Engineer: The target is a flavodoxin family protein from Microbacteriaceae: MKALVVYESMFGNTRMIADDIAAGLRSGFETEVVRVGEAPSEVPEGTDLLVVGAPTHAMTMSLPRTRREAAREVEDPERGLQLEPLALGIGVREWIGALPPATGIYAAFDTRATAPRLLTGRAATRIAARLEQLGLIGCVRPESFRVTMENELLAGEAERAREWGVEVAGLAGARLRSGSRAR

The starting design is a 66-residue minibinder: MDEKLKELIDLFHELNPEQIMFVKDGFLYTKYKDEPYPNKHPAPVTEEMLDILIDFLKKLKKHGHF

Here is the predicted structure of the unmutated complex.
């Protein structure tokens, strides 16, 4: 069984979470991880599980304008931020919007800050909605991994991402086995 | 009061183009534009609540890229 993890990252947090999720996914899937700017223009044939992750910009998926605003945060040397490769290119919103309809199983995740009630915006919820419009089926609720306002992963989130990857592999794997007619 | 509520709603809409925020019967709601049901804040609107929410959204505007 094969999984593809596609991620967008501004400052590395979402990339690190994607890598930890992939480590967990490898308990049941041959897994490749690609940044969104290098992702294929369609879901490759033979992909059984698509996992998509993105940073939350304010309360949703990034836009060209918000990616340019994010880039200005590196101008403050006290914050110690560096842009990821291709950070100013396309994001997950644009990539999904250009995908043809597809079948298969997905999982979605994001990175975000802890927020007051009603202000808990999640890119993963918007990712999930768009993937379902393409015809993919979710195996788990969208998940968030928490980052401080200083762009540092909260303690324990790397381990939680690996554990979530194991959980996704189990749930997606069980669904694929029960739905397979060629086996 | 009314000016703080307007400030909150304007800032929310600026930062989140996929949801609307509104007040009904003294309670604050958000709703995804493409979904039928809103989310309700369980407490009635107060000036203290508005201050907390406005302060958080201002932080998101400045450093909300995660």
């Amino acid at each position: 069984m094969k999984a593809l993890v596609v991620y967008e990252s501004m400052f590395g947090n979402t990339r690190m979470i994607a890598d930890d999720i992939a480590a967990g996914l490898r308990s049941g899937f041959e897994t490749e991880v690609v940044r969104v700017g290098e992702a294929p223009s369609e879901v490759p044939e033979g992909t059984d599980l698509l996992v998509v992750g993105a940073p939350t910009h304010a309360m949703t998926m990034s836009l060209p304008r918000t990616r340019r605003e994010a880039a200005r945060e590196v101008e403050d040397p006290e914050r110690g931020l560096q842009l990821e490769p291709l950070a100013l290119g396309i994001g997950v919103r644009e990539w999904i919007g250009a995908l043809p309809p597809a079948t298969g199983i997905y999982a979605a995740f994001d990175t975000r800050a802890t927020a007051p009630r009603l202000l808990t915006g999640r890119a993963a919820t918007r990712i999930a909605a768009r993937l379902e419009q393409l015809g993919l089926i979710g195996c788990v609720r969208p998940e968030s991994f928490r980052v401080t306002m200083e762009n540092e992963l909260l303690a324990g989130e790397a381990e939680r991402a690996r554990e979530w990857g194991v959980e996704v592999a189990g749930l997606a794997g069980a669904r694929l086995r029960s739905g397979s007619r060629a086996r | 009061m009314d000016e703080k509520l307007k400030e909150l709603i304007d800032l929310f809409h600026e930062l989140n183009p996929e949801q609307i925020m509104f007040v009904k019967d003294g309670f604050l709601y958000t709703k995804y534009k493409d979904e039928p049901y809103p989310n309700k804040h369980p407490a009635p609107v107060t000036e203290e609540m508005l201050d907390i929410l406005i302060d958080f959204l201002k932080k998101l505007k400045k450093h909300g890229h995660f």

Where does it sit?

Analyst: Mostly on target loops around T56 to T60, A113 to R122, and M149. Binder F12, L28, F56 and L57 cover a greasy patch formed by target M59, P116, L118 and L119. Binder E18, D34 and E35 pair with target arginines, chiefly R126, while the binder's tail, H65 and F66, reaches target E73 and V147. Every structure and effect here is a computed prediction, with no binding measurements behind it.

Engineer: What happens with E18Q, P42E and K62E in the binder?

Analyst: This mutant is predicted to destabilize the complex greatly. Binder E18 forms salt bridges with target R93, R126 and R130, which neutral glutamine cannot reproduce. That may matter, but there are other substitutions and no reliable pose to inspect.

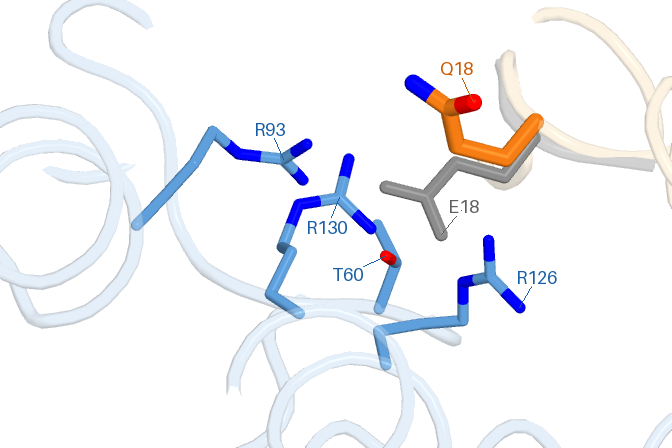
E18Q overlaid on the earlier pose near target T60, R93, R126 and R130, with the old side chain gray, the new orange and target residues blue. The close-ups each come from a single predicted structure, whose polar contacts are dashed; some don't hold up in repeat predictions, and the text doesn't count them.

Engineer: And H41I with F56Y?

Analyst: The pair is predicted to destabilize the complex. In the starting design, binder H41 rests on target L118, and binder F56 on target A115, P116, L119 and M149. A hydroxyl might suit that nonpolar patch poorly, but the mutant's placement is too uncertain to tell.

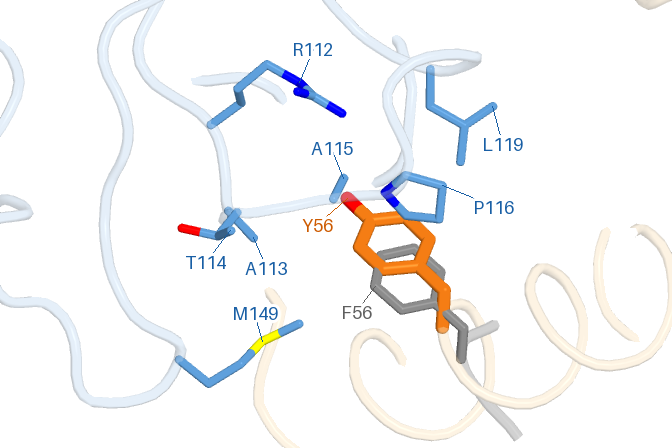
F56Y beside target R112 to P116, L119 and M149.

Engineer: What about H41E alone?

Analyst: It is predicted to stabilize the complex greatly, and becomes the current lead. Where histidine lay against target L118, glutamate makes a backbone-to-backbone hydrogen bond with it and a hydrogen bond to target T120. An acid also plausibly suits the neighborhood of target R117.

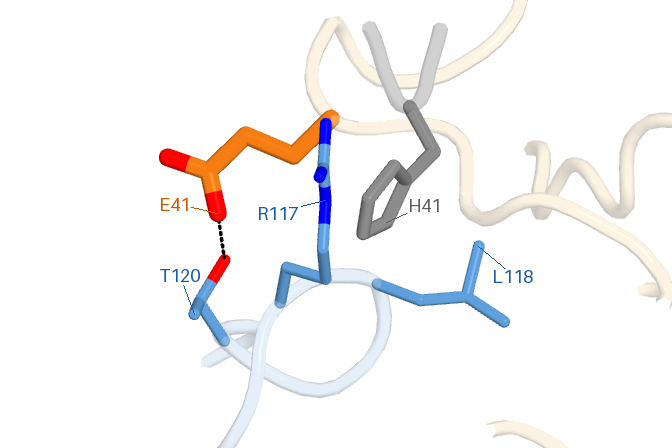
H41E with target R117, L118 and T120.

Engineer: How do D2E, M49E and L53N fare on top of that?

Analyst: They are predicted to stabilize the complex, and all carry forward into the current lead. Binder positions 2 and 49 make no lasting contact, and N53 touches target P116, L118 and L119 as leucine did. Binder E41 trades target T120 for R117, and binder F56 gains target T114. No single substitution can be credited.

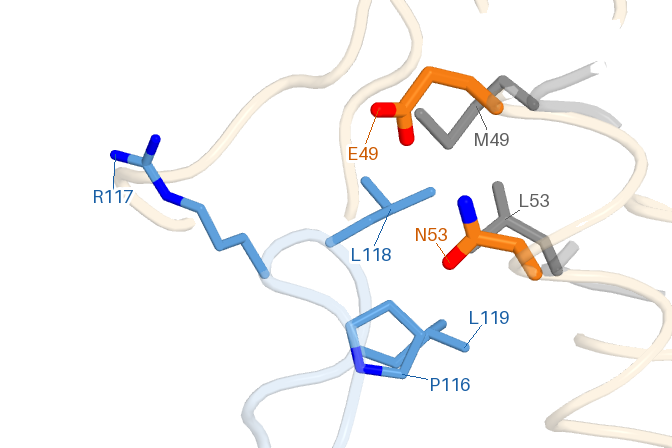
L53N and M49E near target P116 to L119.

Engineer: What does K40G do?

Analyst: Predicted stability is essentially unchanged, so the current lead stays. The loop lysine had no steady partner, and glycine only grazes target R117 and T120. New contacts, including a salt bridge from binder E49 to target R117, bring no clear benefit.

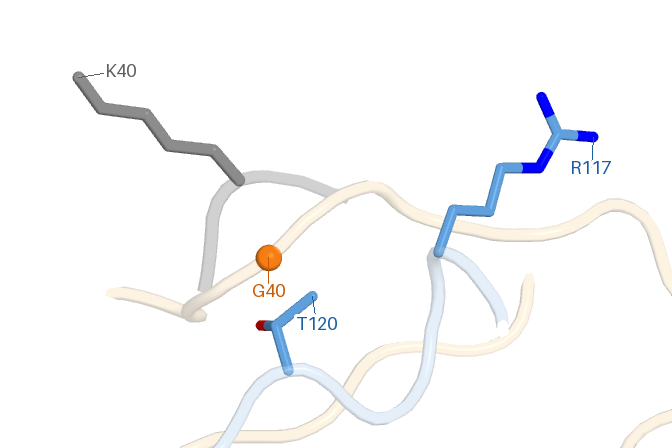
K40G near target R117 and T120, with the old binder overlaid on the new pose.

Engineer: And F27Y with F56Y?

Analyst: Together they are predicted to destabilize the complex. Binder position 27 stays off the interface, while Y56 loses phenylalanine's contacts with target A113 and T114. Both mutants containing F56Y fall behind, suggesting the hydroxyl is unwelcome, though neither isolates it.

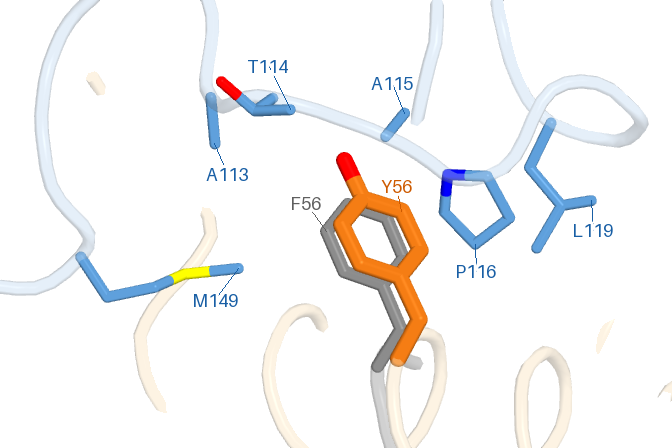
F56Y against target A113 to P116, L119 and M149.

Engineer: What about T30I and Y32F, on the binder's second strand?

Analyst: That combination is predicted to destabilize the complex. The residues still meet target L118 and R126 respectively, but binder M21 leaves target L118 and binder E41 loses its packing on target R117. Both substitutions remove a hydroxyl, so polar groups may help here, though the contacts don't establish that.

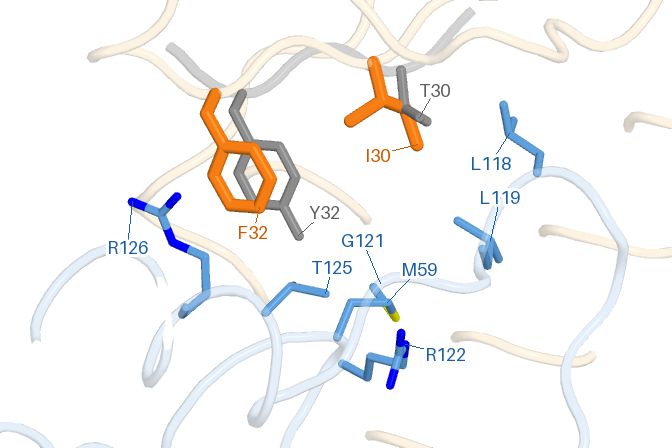
Y32F and T30I near target M59, L118, L119 and R126.

Engineer: How does F66L fare at the tail?

Analyst: It is predicted to destabilize the complex. Phenylalanine spans target R112, A113, V147 and M149, whereas leucine keeps only M149. The smaller side chain probably cannot cover the surface that the flat ring does.

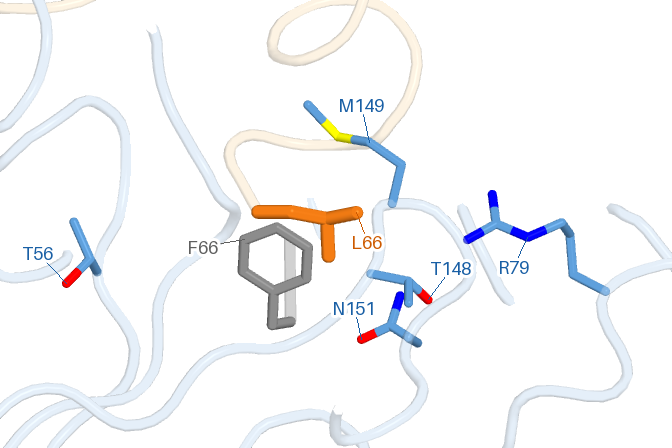
F66L near target T56, T148, M149 and N151, with the old binder overlaid on the new pose.

Engineer: And L60E, H63F and F66W?

Analyst: The prediction is that they strongly destabilize the complex. The binder shifts: F63 gives up histidine's hydrogen bond to target R79 and lands on target A58, M59 and L119, while W66 merely skims the surface. Binder E60 puts a charge against nonpolar target M149. Any of these could contribute.

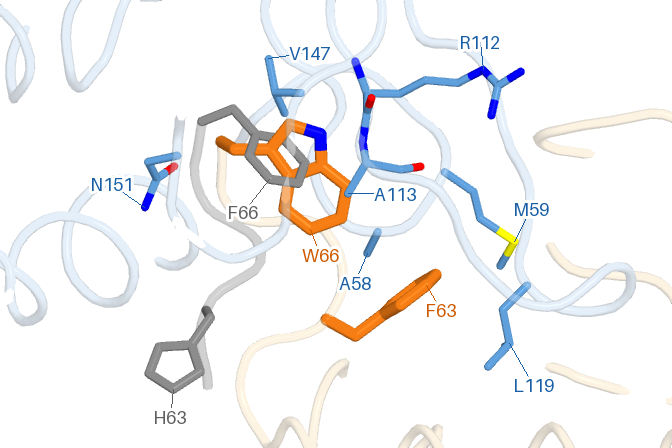
F66W and H63F among target A58, M59, R112, A113, L119, V147 and N151.

Engineer: What comes of L28P with K62E?

Analyst: This mutant is predicted to destabilize the complex severely. Binder P28 hardly reaches target L118, which also loses binder M21 and T30. Proline lacks a backbone NH and may disrupt the strand. Binder E62 also brings like charge near target E73, so the cause could be shared.

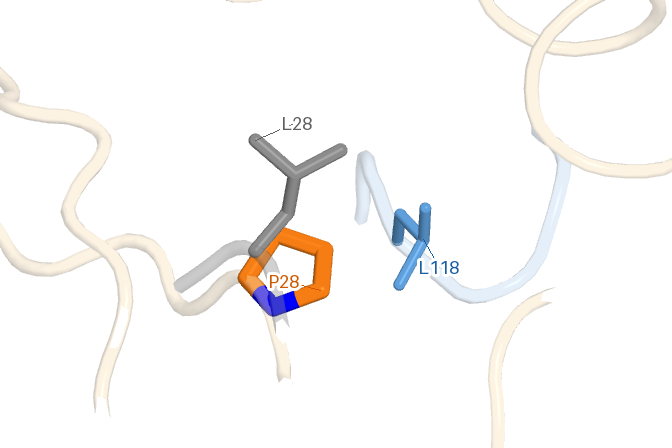
L28P beside target L118.

Engineer: And L57N?

Analyst: It is predicted to destabilize the complex greatly. Leucine sits against target M59 and L119, whereas asparagine only brushes L119, and binder N53 loses that residue too. A polar amide seems a poor substitute for hydrocarbon in this greasy spot.

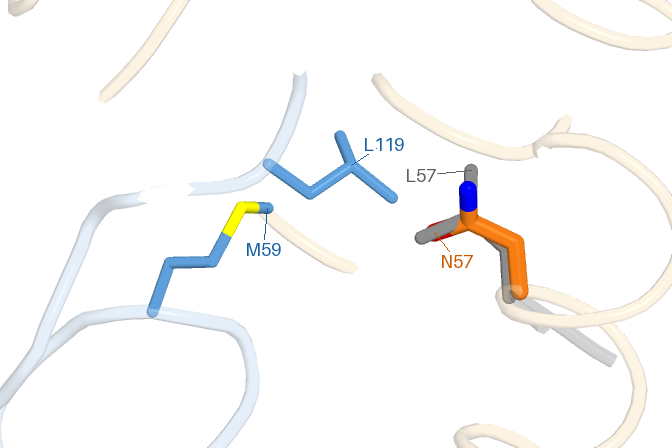
L57N with target M59 and L119.

Engineer: What about E41Y, L57V and H65R?

Analyst: A large destabilization of the complex is predicted. Binder Y41 swaps the salt bridge with target R117 for contact with L118, and the shorter V57 misses target M59. Binder R65 loses histidine's hydrogen bonds to target E69 and E73, so opposite charge apparently doesn't guarantee a fit. The effects can't be separated.

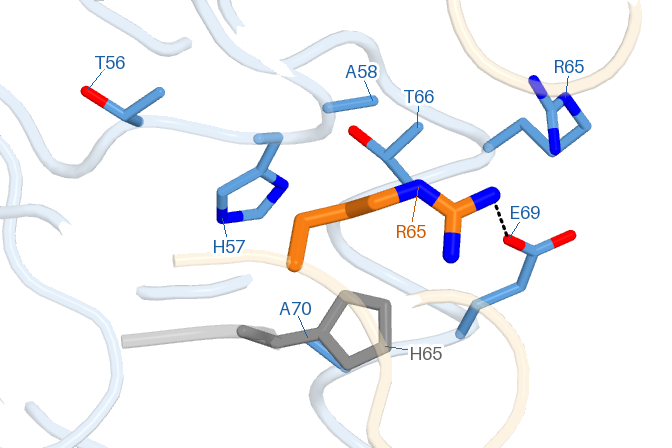
H65R near target T56 to A58, R65, T66, E69 and A70.

Engineer: What does I9L do in the binder's first helix?

Analyst: It is predicted to leave the complex about as stable, and is not kept. Neither side chain holds any target contact, so a similar hydrophobic residue probably changes little.

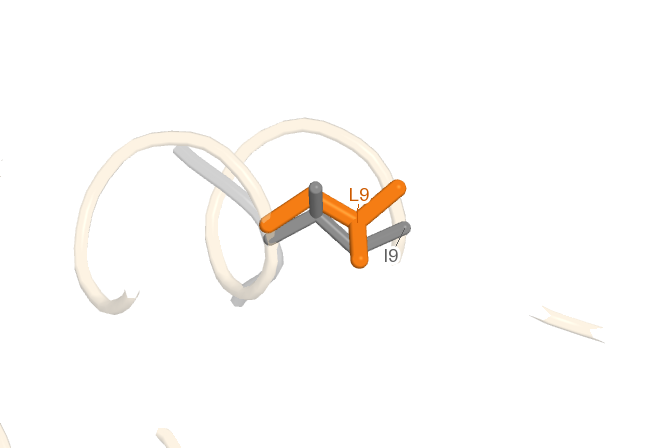
I9L, with no target residue close enough to draw.

Engineer: And L28F, E41D and K62L?

Analyst: They are predicted to destabilize the complex. Binder F28 still lies on target L118, and position 62 remains peripheral. Binder D41 keeps the charge but loses the salt bridge with target R117, hinting that glutamate's extra reach matters.

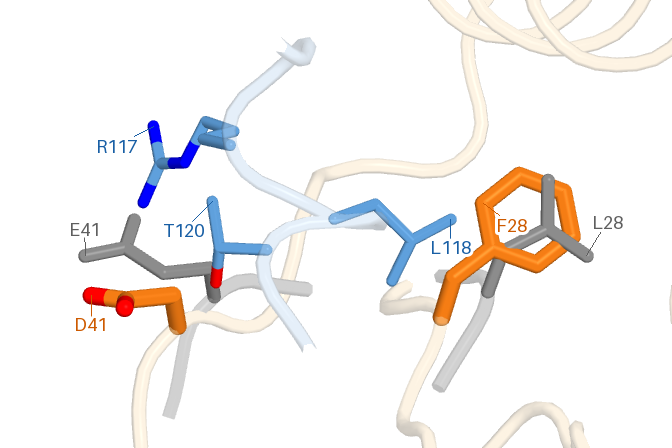
E41D and L28F near target R117, L118 and T120.

Engineer: How about Q19M with K40G?

Analyst: The pair is predicted to stabilize the complex and joins the current lead. Binder M19 only grazes target M59, much as glutamine did, but binder T30 and Y32 gain hydrogen bonds to the backbone of target L118 and R122, and binder D34 pairs with target R130. K40G alone was neutral, which points to Q19M or the combination, perhaps acting indirectly.

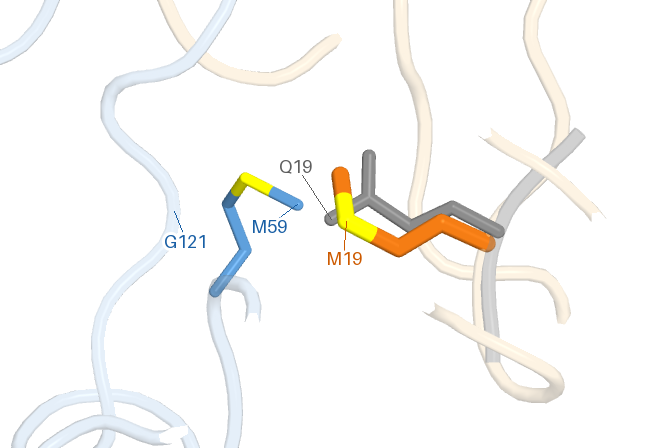
Q19M near target M59 and G121.

Engineer: What follows from D34E, P42S and F66W?

Analyst: This mutant is predicted to destabilize the complex. Binder E34 keeps target R126 but loses R130, and S42, like proline, scarcely meets target R117. Binder W66 exchanges target R112 for N151 and a hydrogen bond to the T148 backbone, while binder L57 and L60 lose contacts. The larger ring may displace its neighbors.

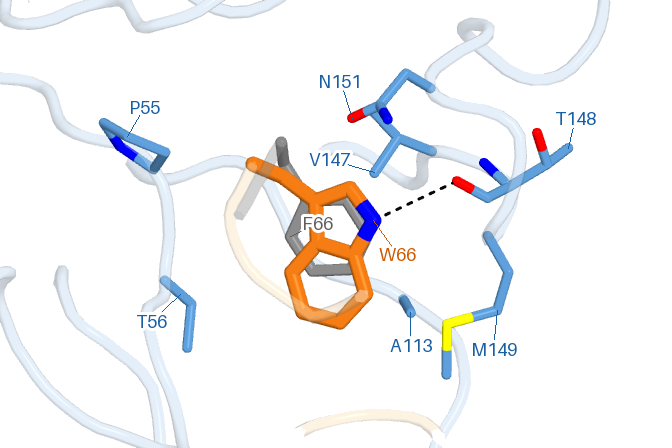
F66W among target P55, T56, A113, V147 to M149 and N151.

Engineer: And L15R, E49Q and F56N?

Analyst: They are predicted to destabilize the complex sharply. No dependable pose emerges, so explanations are tentative. Binder F56 loses the ring that covered target T114 to P116, L119 and M149, Q49 lacks the charge that paired with target R117, and R15 may repel target R65.

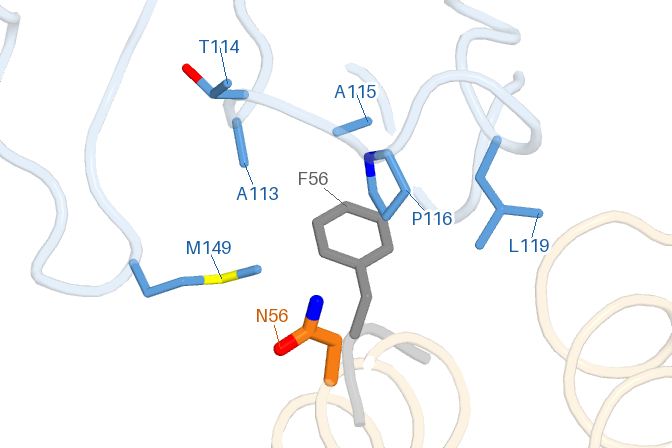
F56N overlaid on the earlier pose near target A113 to P116, L119 and M149.

Engineer: What about L15F with N16S?

Analyst: These are predicted to destabilize the complex greatly. Binder S16 retains the hydrogen bond to the target A58 backbone, and F15 presses on target A58 and M59, which leucine barely approached. But the binder shifts, and its E18 loses the salt bridge with target R126. The added bulk may be prying it out of position.

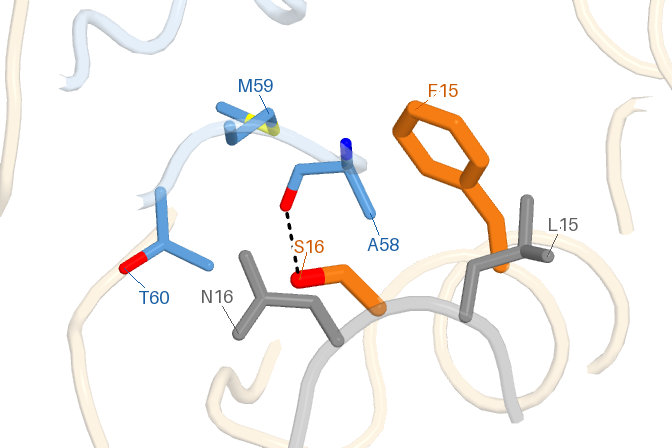
N16S and L15F beside target A58, M59 and T60.

Engineer: Which design is best overall?

Analyst: The one carrying D2E, Q19M, K40G, H41E, M49E and L53N, predicted to form a far more stable complex than the start: MEEKLKELIDLFHELNPEMIMFVKDGFLYTKYKDEPYPNGEPAPVTEEELDINIDFLKKLKKHGHF

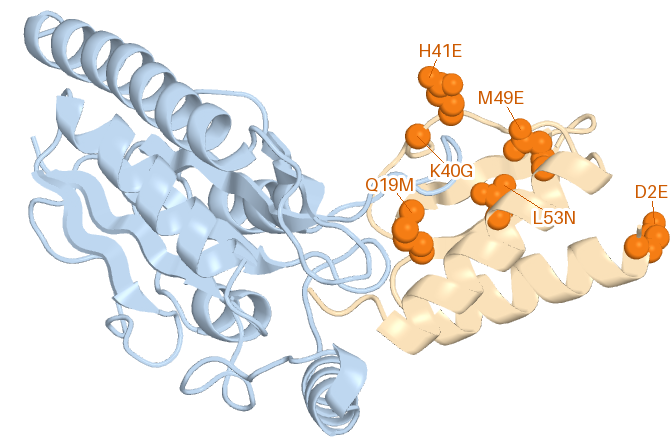
The final complex, target pale blue and binder pale orange, with side chains that differ from the start as orange spheres.

Engineer: So what does this target want from a binder?

Analyst: The predictions favor hydrophobic cover for target M59, L118, L119 and M149, supplied by binder F12, L28, F56, L57 and L60, with phenylalanine at binder 66 reaching target A113 and V147. Around that, they favor acids facing arginines: binder E41 and E49 near target R117, and binder E18, D34 and E35 near target R126. Binder T30, Y32, H63 and H65 add hydrogen bonds.

The best-isolated lessons are glutamate at binder 41, leucine over asparagine at 57, and phenylalanine over leucine at 66. Combined substitutions argue more tentatively against proline in the strand, polar groups at 56, extra bulk at 15 or 66, and neutralizing or shortening the interface acids.